# Reading a nanobody interface with Bacillus subtilis acylphosphatase

The target, acylphosphatase from Bacillus subtilis: MLQYRIIVDGRVQGVGFRYFVQMEADKRKLAGWVKNRDDGRVEILAEGPENALQSFVEAVKNGSPFSKVTDISVTESRSLEGHHRFSIVYS

The starting nanobody: QLQLVESGGGLVQAGGSMRLSCAASGTISLYMTGWHRQAPGKQRELVAKIVHWWTVLDDSVKGRFTISRDNTKNTVYLQMNSLKVEDTAVYYCAAAPEGLTIPAYWGQGTQVTVSS

Predicted structure:
């Protein structure tokens, strides 16, 4: 069990991207959250098995039809926050 | 069979920089490649890796270390900046075939020692 903190850059706000991210996380039974940042990027915290996390990052990179991912930054930690579901954060 | 050879380690002052190199005997772009380290008395831990076109850094080195790859030279690099005494360890280059999350190939290791 690992935690990924993922920062996504590109046309990723205002295009349904957070719902896309939640759907991809739920498919892989990942827990955590996704939020829009004030700088226009999207921040994701995801917790689960490493193979599910890697698959999830590949899906996030590919994006949804109305988004365009231009860069991804991933930080790994063994310290879990212990989330039980994957939520969208709206503030 | 993939062979990995590290170089570039040594002694460096805290706050300094160092670049490690890992030369591979085969086509490195076919593998997920990265760096692990093992300090005395501790388990080997991930430092950084390249997964296809994106990278993963351990939280302890975020903002200080950068991993890169030169596919034409079959070489992976670890640029280490703002080094701390706790970065002292043997650094190993590692590679995993596509689809595996655990490395299958390891180099011999190179010692990095950060002095205050």
């Amino acid at each position: 069990m690992l935690q990924y903190r993922i920062i996504v850059d590109g046309r990723v706000q205002g295009v349904g991207f957070r719902y896309f991210v939640q759907m991809e996380a739920d498919k892989r039974k990942l827990a955590g959250w996704v939020k829009n940042r004030d700088d226009g990027r999207v921040e994701i915290l995801a917790e689960g098995p490493e193979n599910a996390l890697q698959s999830f990052v590949e899906a996030v990179k590919n994006g949804s039809p109305f988004s365009k991912v231009t860069d991804i930054s991933v930080t790994e930690s063994r310290s879990l926050e212990g989330h039980h579901r994957f939520s969208i954060v709206y503030s | 069979q993939l062979q990995l050879v590290e170089s570039g380690g040594g002694l460096v002052q805290a706050g300094g920089s160092m670049r490690l190199s890992c030369a591979a005997s085969g086509t490195i772009s076919l593998y997920m490649t990265g760096w692990h380290r093992q300090a005395p008395g501790k388990q080997r831990e991930l430092v950084a890796k390249i997964v296809h076109w994106w990278t993963v850094l351990d939280d302890s080195v975020k903002g200080r270390f950068t991993i890169s790859r030169d596919n034409t030279k079959n070489t992976v690099y670890l640029q280490m900046n703002s080094l701390k005494v706790e970065d002292t360890a043997v650094y190993y280059c590692a590679a995993a075939p596509e689809g595996l999350t655990i490395p299958a190939y390891w180099g011999q290791g190179t010692q990095v020692t950060v002095s205050s």

The site pairs a target helix, running through E50 to K61, with the neighbouring strand around I72 to E76. The nanobody meets it mainly through CDR2. Binder L57 and framework residue D59 hydrogen-bond to the strand, backbone to backbone, while binder W54 lies between strand and helix. Binder K49 forms a salt bridge with target E50, and T101 in CDR3 rests against target E50 and N51.

All structures and binding effects here are computed predictions, with no experimental measurement behind them. Numbering is sequential along each chain, not by an antibody scheme. Each candidate is built on the best design so far, the template.

## 1. H52→S, L57→Y, L100→S and T101→V

With these swaps, interaction with the target is predicted to be essentially unaffected. Binder S52 gives up the histidine's hydrogen bond to target E58. Binder Y57 keeps the backbone bonds to target V74 and E76, V101 packs where threonine did, and position 100 still has no steady partner. Framework contacts are both gained and lost, and the template stays.

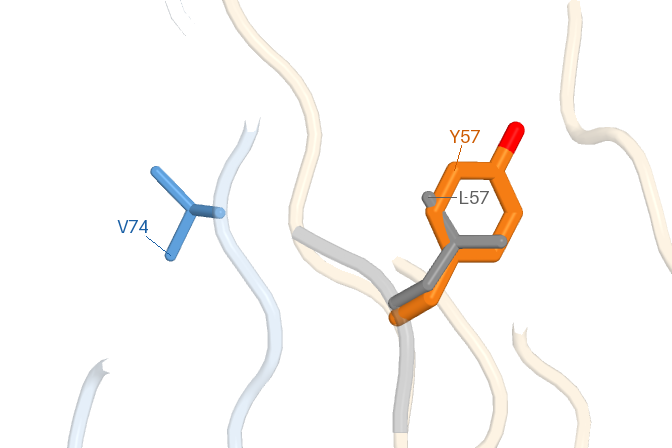
L57→Y beside target V74, with the old side chain gray, the new one orange and the target blue. Only one of the repeated predictions is pictured each time, with dashes for its possible hydrogen bonds; some don't hold up in repeat predictions, and the text doesn't count them.

## 2. V51→T and T101→E

For this pair, the prediction is greatly weakened binding. Binder V51 only grazes the helix in the template, but T101 sits against target E50, where a glutamate would put like charges together. Repulsion is plausible, though the swaps are not separated and the candidate cannot be placed reliably. Neither is kept.

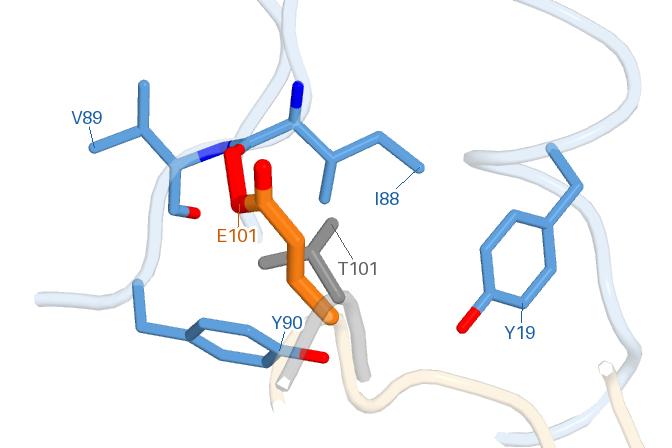
T101→E, with the template overlaid on the candidate's pose and target Y19, I88, V89 and Y90 drawn.

## 3. L30→N, H52→S, L100→S and T101→V

These swaps nudge predicted affinity slightly up. Binder positions 30 and 100 make no steady contact before or after, and S52 again loses the bond to target E58. Binder V101 covers target E50 and N51 with a methyl in place of threonine's hydroxyl, while binder V56 gains packing against target Y4. No single swap can take the credit, and all four enter the template.

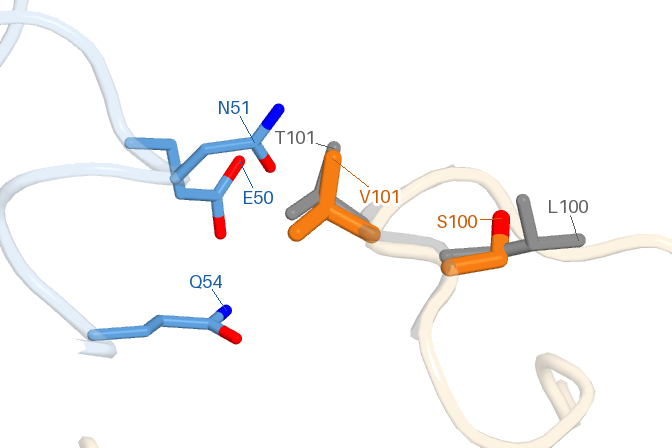
T101→V and L100→S, with target E50, N51 and Q54.

## 4. E98→L

My expectation from the model is that E98→L weakens binding slightly. Neither side chain at this CDR3 position holds onto the target, so the effect looks indirect. Salt bridges appear elsewhere, but binder W53 loses packing against target I72, and binder W54 against target Y4 and Q54, which may outweigh them. The template keeps E98.

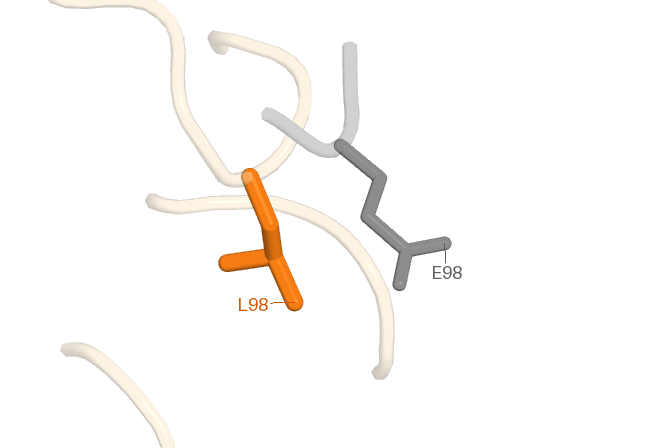
E98→L, with no target residue near enough to draw.

## 5. M32→T and V101→Q

Bearing these swaps, the nanobody is predicted to bind with about the same strength. In CDR1, T32 loses methionine's glancing contact with target Q54. Binder Q101 stays against target N51 and trades packing on target E50 for a hydrogen bond to target Q54. Contacts around CDR2 also shuffle, and the gains and losses may simply cancel. The template is unchanged.

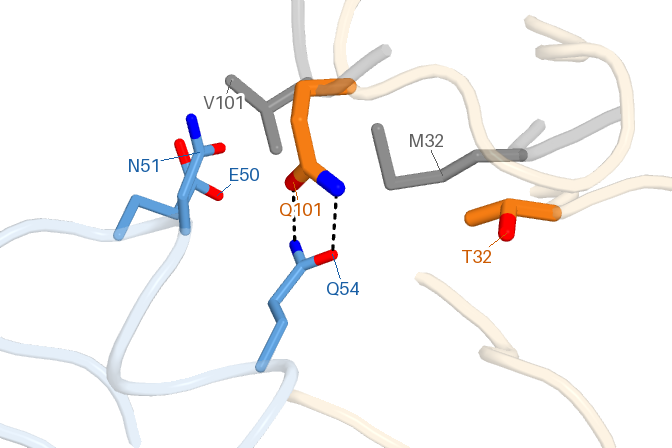
V101→Q and M32→T, with target E50, N51 and Q54.

## 6. K49→Y

Upon K49→Y, the complex is predicted to form far less readily. The binder's lysine pairs with target E50, and a bulky, neutral tyrosine cannot replace that salt bridge. No dependable binding geometry emerges. This lone swap points clearly to position 49, though lost charge and added bulk could both contribute. The lysine stays.

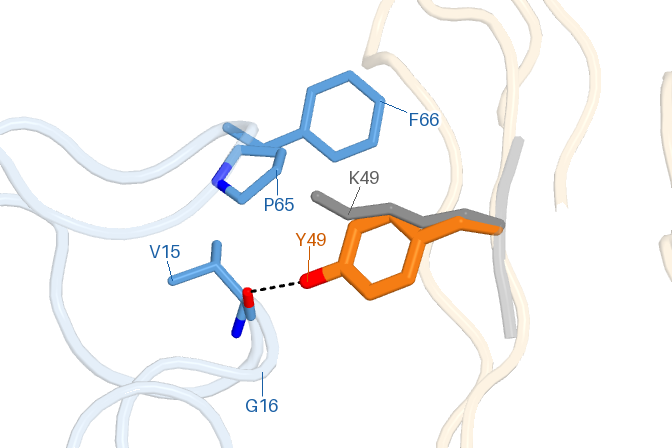
K49→Y, with the template overlaid on the candidate's pose and target V15, G16, P65 and F66 drawn.

## 7. W54→Y, T55→L, V56→Y and V101→H

Under these swaps, the modelled interaction is strongly disfavoured. In the template, binder W54 spans target Y4, Q54, V57, E58 and V74, and binder V56 lies against target Y4, V74 and E76. Shrinking one and enlarging the other probably spoils the fit. The swaps at binder T55, which skims the strand, and V101, on the helix, may also matter. The new placement is too uncertain to say, and the set is dropped.

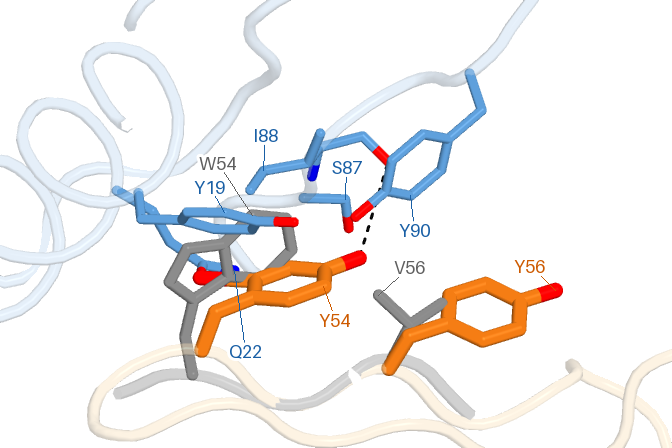
W54→Y and V56→Y, with the template overlaid on the candidate's pose and target Y19, Q22, S87, I88 and Y90 drawn.

## 8. W53→G and L57→Y

For these two swaps, the computed call is improved binding. Binder G53 surrenders tryptophan's packing against target K61 and I72, while binder Y57 preserves the backbone pairing. Binder W54 now reaches target K61, binder M32 meets target Q54, and binder K62 hydrogen-bonds to target T75. Glycine's flexibility may let CDR2 settle, although the tyrosine could contribute too. Both join the template.

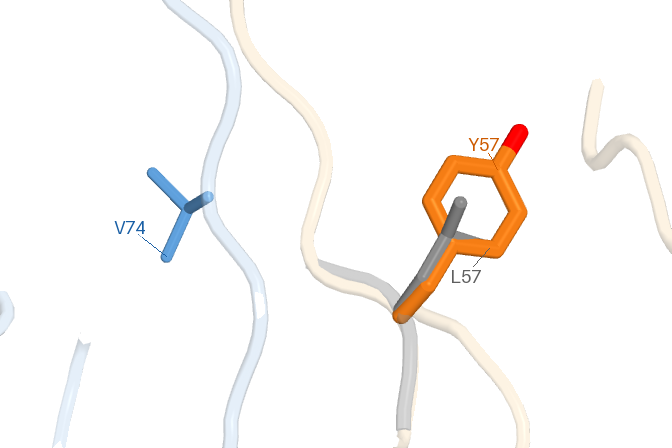
L57→Y beside target V74.

## 9. K49→I, V56→K, Y57→W and V101→S

This set sends predicted affinity sharply down. Binder I49 cannot make the salt bridge to target E50, binder K56 brings charge to a position beside hydrophobic target V74, and binder S101 offers the helix less surface. Position 57 binds through its backbone, so tryptophan's effect is harder to judge. Losing the lysine at 49 echoes candidate 6, but without a trustworthy pose I cannot divide the blame. The template stands.

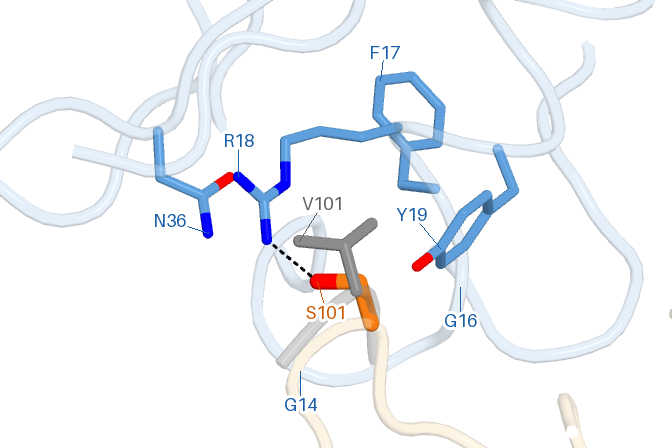
V101→S, with the template overlaid on the candidate's pose and target G14, G16, F17, R18, Y19 and N36 drawn.

## 10. V51→Q

From the model, I expect V51→Q to strengthen binding greatly. The binder's valine only brushes target Q54 and E58, and the glutamine has no steady target contact at all. The change shows in its neighbours: binder G53 and T55 gain backbone-to-backbone hydrogen bonds with target I72, and binder S52 gains a backbone hydrogen bond to target K61.

The contacts gained in candidate 8 disappear, but the pairing along the target strand is now longer. I infer that glutamine favours a CDR2 shape that presents its backbone to that strand. This becomes the template.

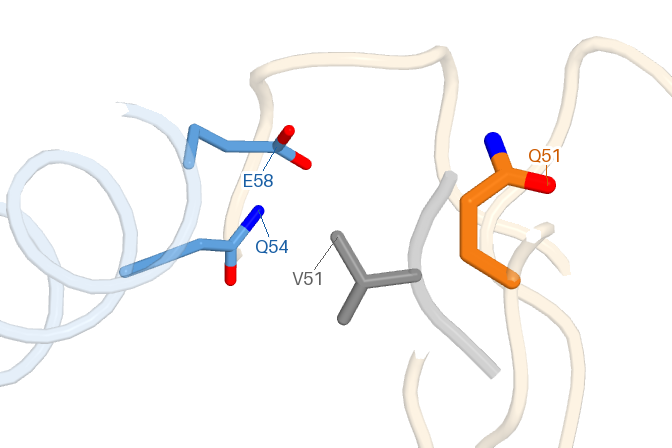
V51→Q, with target Q54 and E58.

## 11. T33→V, W54→F, V101→T and I102→E

Carrying these swaps, the nanobody is predicted to bind much less strongly. Binder F54 lacks tryptophan's ring NH and loses the hydrogen bond to target E58, along with packing against target Q54 and V74. The backbone bonds gained in candidate 10 go too. Binder T101 hydrogen-bonds to target N51 but leaves target Q54, while binder positions 33 and 102 remain without steady contacts. I suspect the phenylalanine most, though it is not tested alone. None is retained.

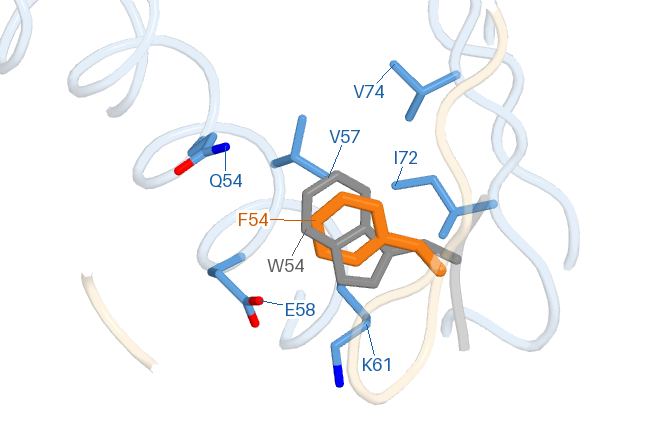
W54→F among target Q54, V57, E58, K61, I72 and V74.

## 12. V56→I

After V56→I, the complex is expected to form less readily. Binder I56 keeps contact with target V74 and adds target Y4. However, binder S52 loses its backbone bond to target K61, and binder D58 its salt bridge with target R78. The extra carbon may shift the loop enough to cost more than it gains. The template keeps valine.

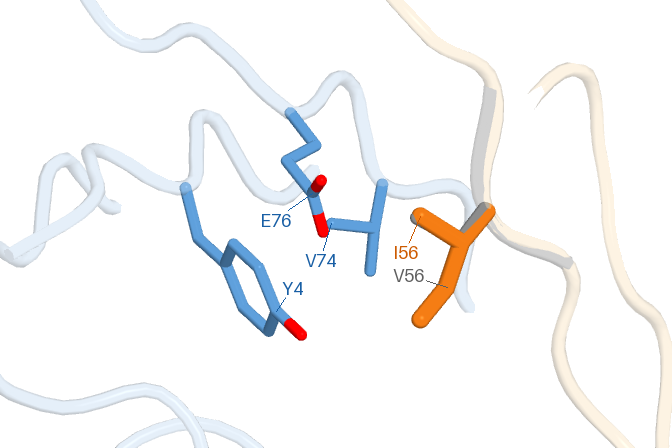
V56→I, with target Y4, V74 and E76.

## 13. S100→K and V101→R

With these swaps, interaction is predicted to be heavily disfavoured. Binder K100 loses serine's backbone hydrogen bond to target Q54. Binder R101 still lies against target E50, N51 and Q54, but its charge earns no salt bridge. Farther off, binder W54 loses target Q54 and V74, and binder D58 loses target R78, suggesting that long side chains in CDR3 disturb how CDR2 sits. Both swaps are dropped.

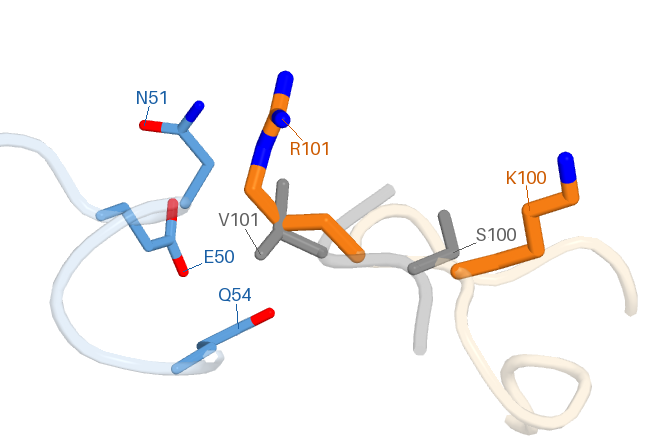
V101→R and S100→K, with target E50, N51 and Q54.

## 14. V101→Q

For V101→Q alone, the computed call is much weaker binding. Binder Q101 retains target N51 but loses target E50 and Q54. Despite some new contacts elsewhere, binder G53, W54 and D58 also lose their holds on target I72, V74 and R78, respectively. The same swap is tolerated in candidate 5, so its cost appears to depend on context, either the remodelled CDR2 here or the accompanying M32→T there. Valine stays.

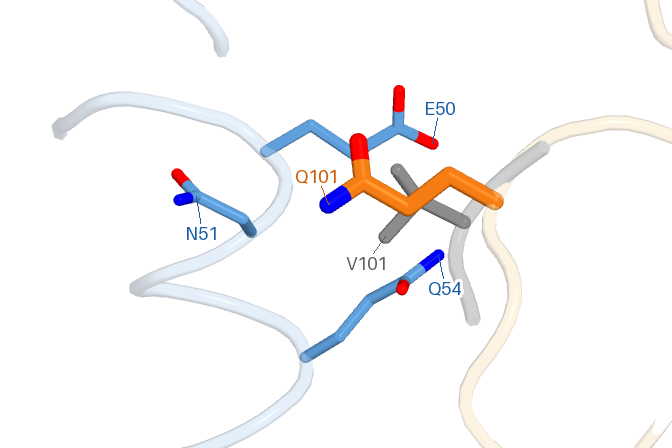
V101→Q, with target E50, N51 and Q54.

## The resulting design and what the target wants

The best design overall is candidate 10: QLQLVESGGGLVQAGGSMRLSCAASGTISNYMTGWHRQAPGKQRELVAKIQSGWTVYDDSVKGRFTISRDNTKNTVYLQMNSLKVEDTAVYYCAAAPEGSVIPAYWGQGTQVTVSS

It carries L30→N, V51→Q, H52→S, W53→G, L57→Y, L100→S and T101→V. It is predicted to bind far better than the start, and its interface is modelled with confidence.

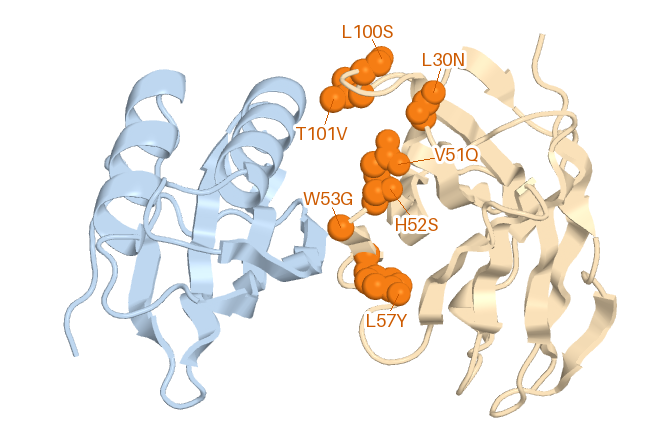
The final complex, with the target pale blue, the binder pale orange and side chains that differ from the start as orange spheres.

The predictions favour a binder that lays its backbone along the target strand, with binder G53, T55, Y57 and D59 pairing with target I72, V74 and E76. Glutamine at binder position 51 appears to support this indirectly, in a loop with small residues at 52 and 53. Either leucine or tyrosine maintains the pairing at 57.

Among binder side chains, they favour lysine at 49 for target E50, and tryptophan at 54 to span helix and strand while hydrogen-bonding to target E58. Compact valines suit binder position 56, against target V74, and 101, against target E50, N51 and Q54. Binder D58 adds a salt bridge to target R78, despite lying near acidic target E76.

The predictions argue against replacing binder K49, enlarging position 56, or putting a long polar side chain at 101 in the final design. Smaller aromatics at 54 and charges at 100 or 101 also look unfavourable, though that evidence comes only from combined swaps. An extra local contact seems a poor trade whenever it loosens the fit of CDR2 along the target.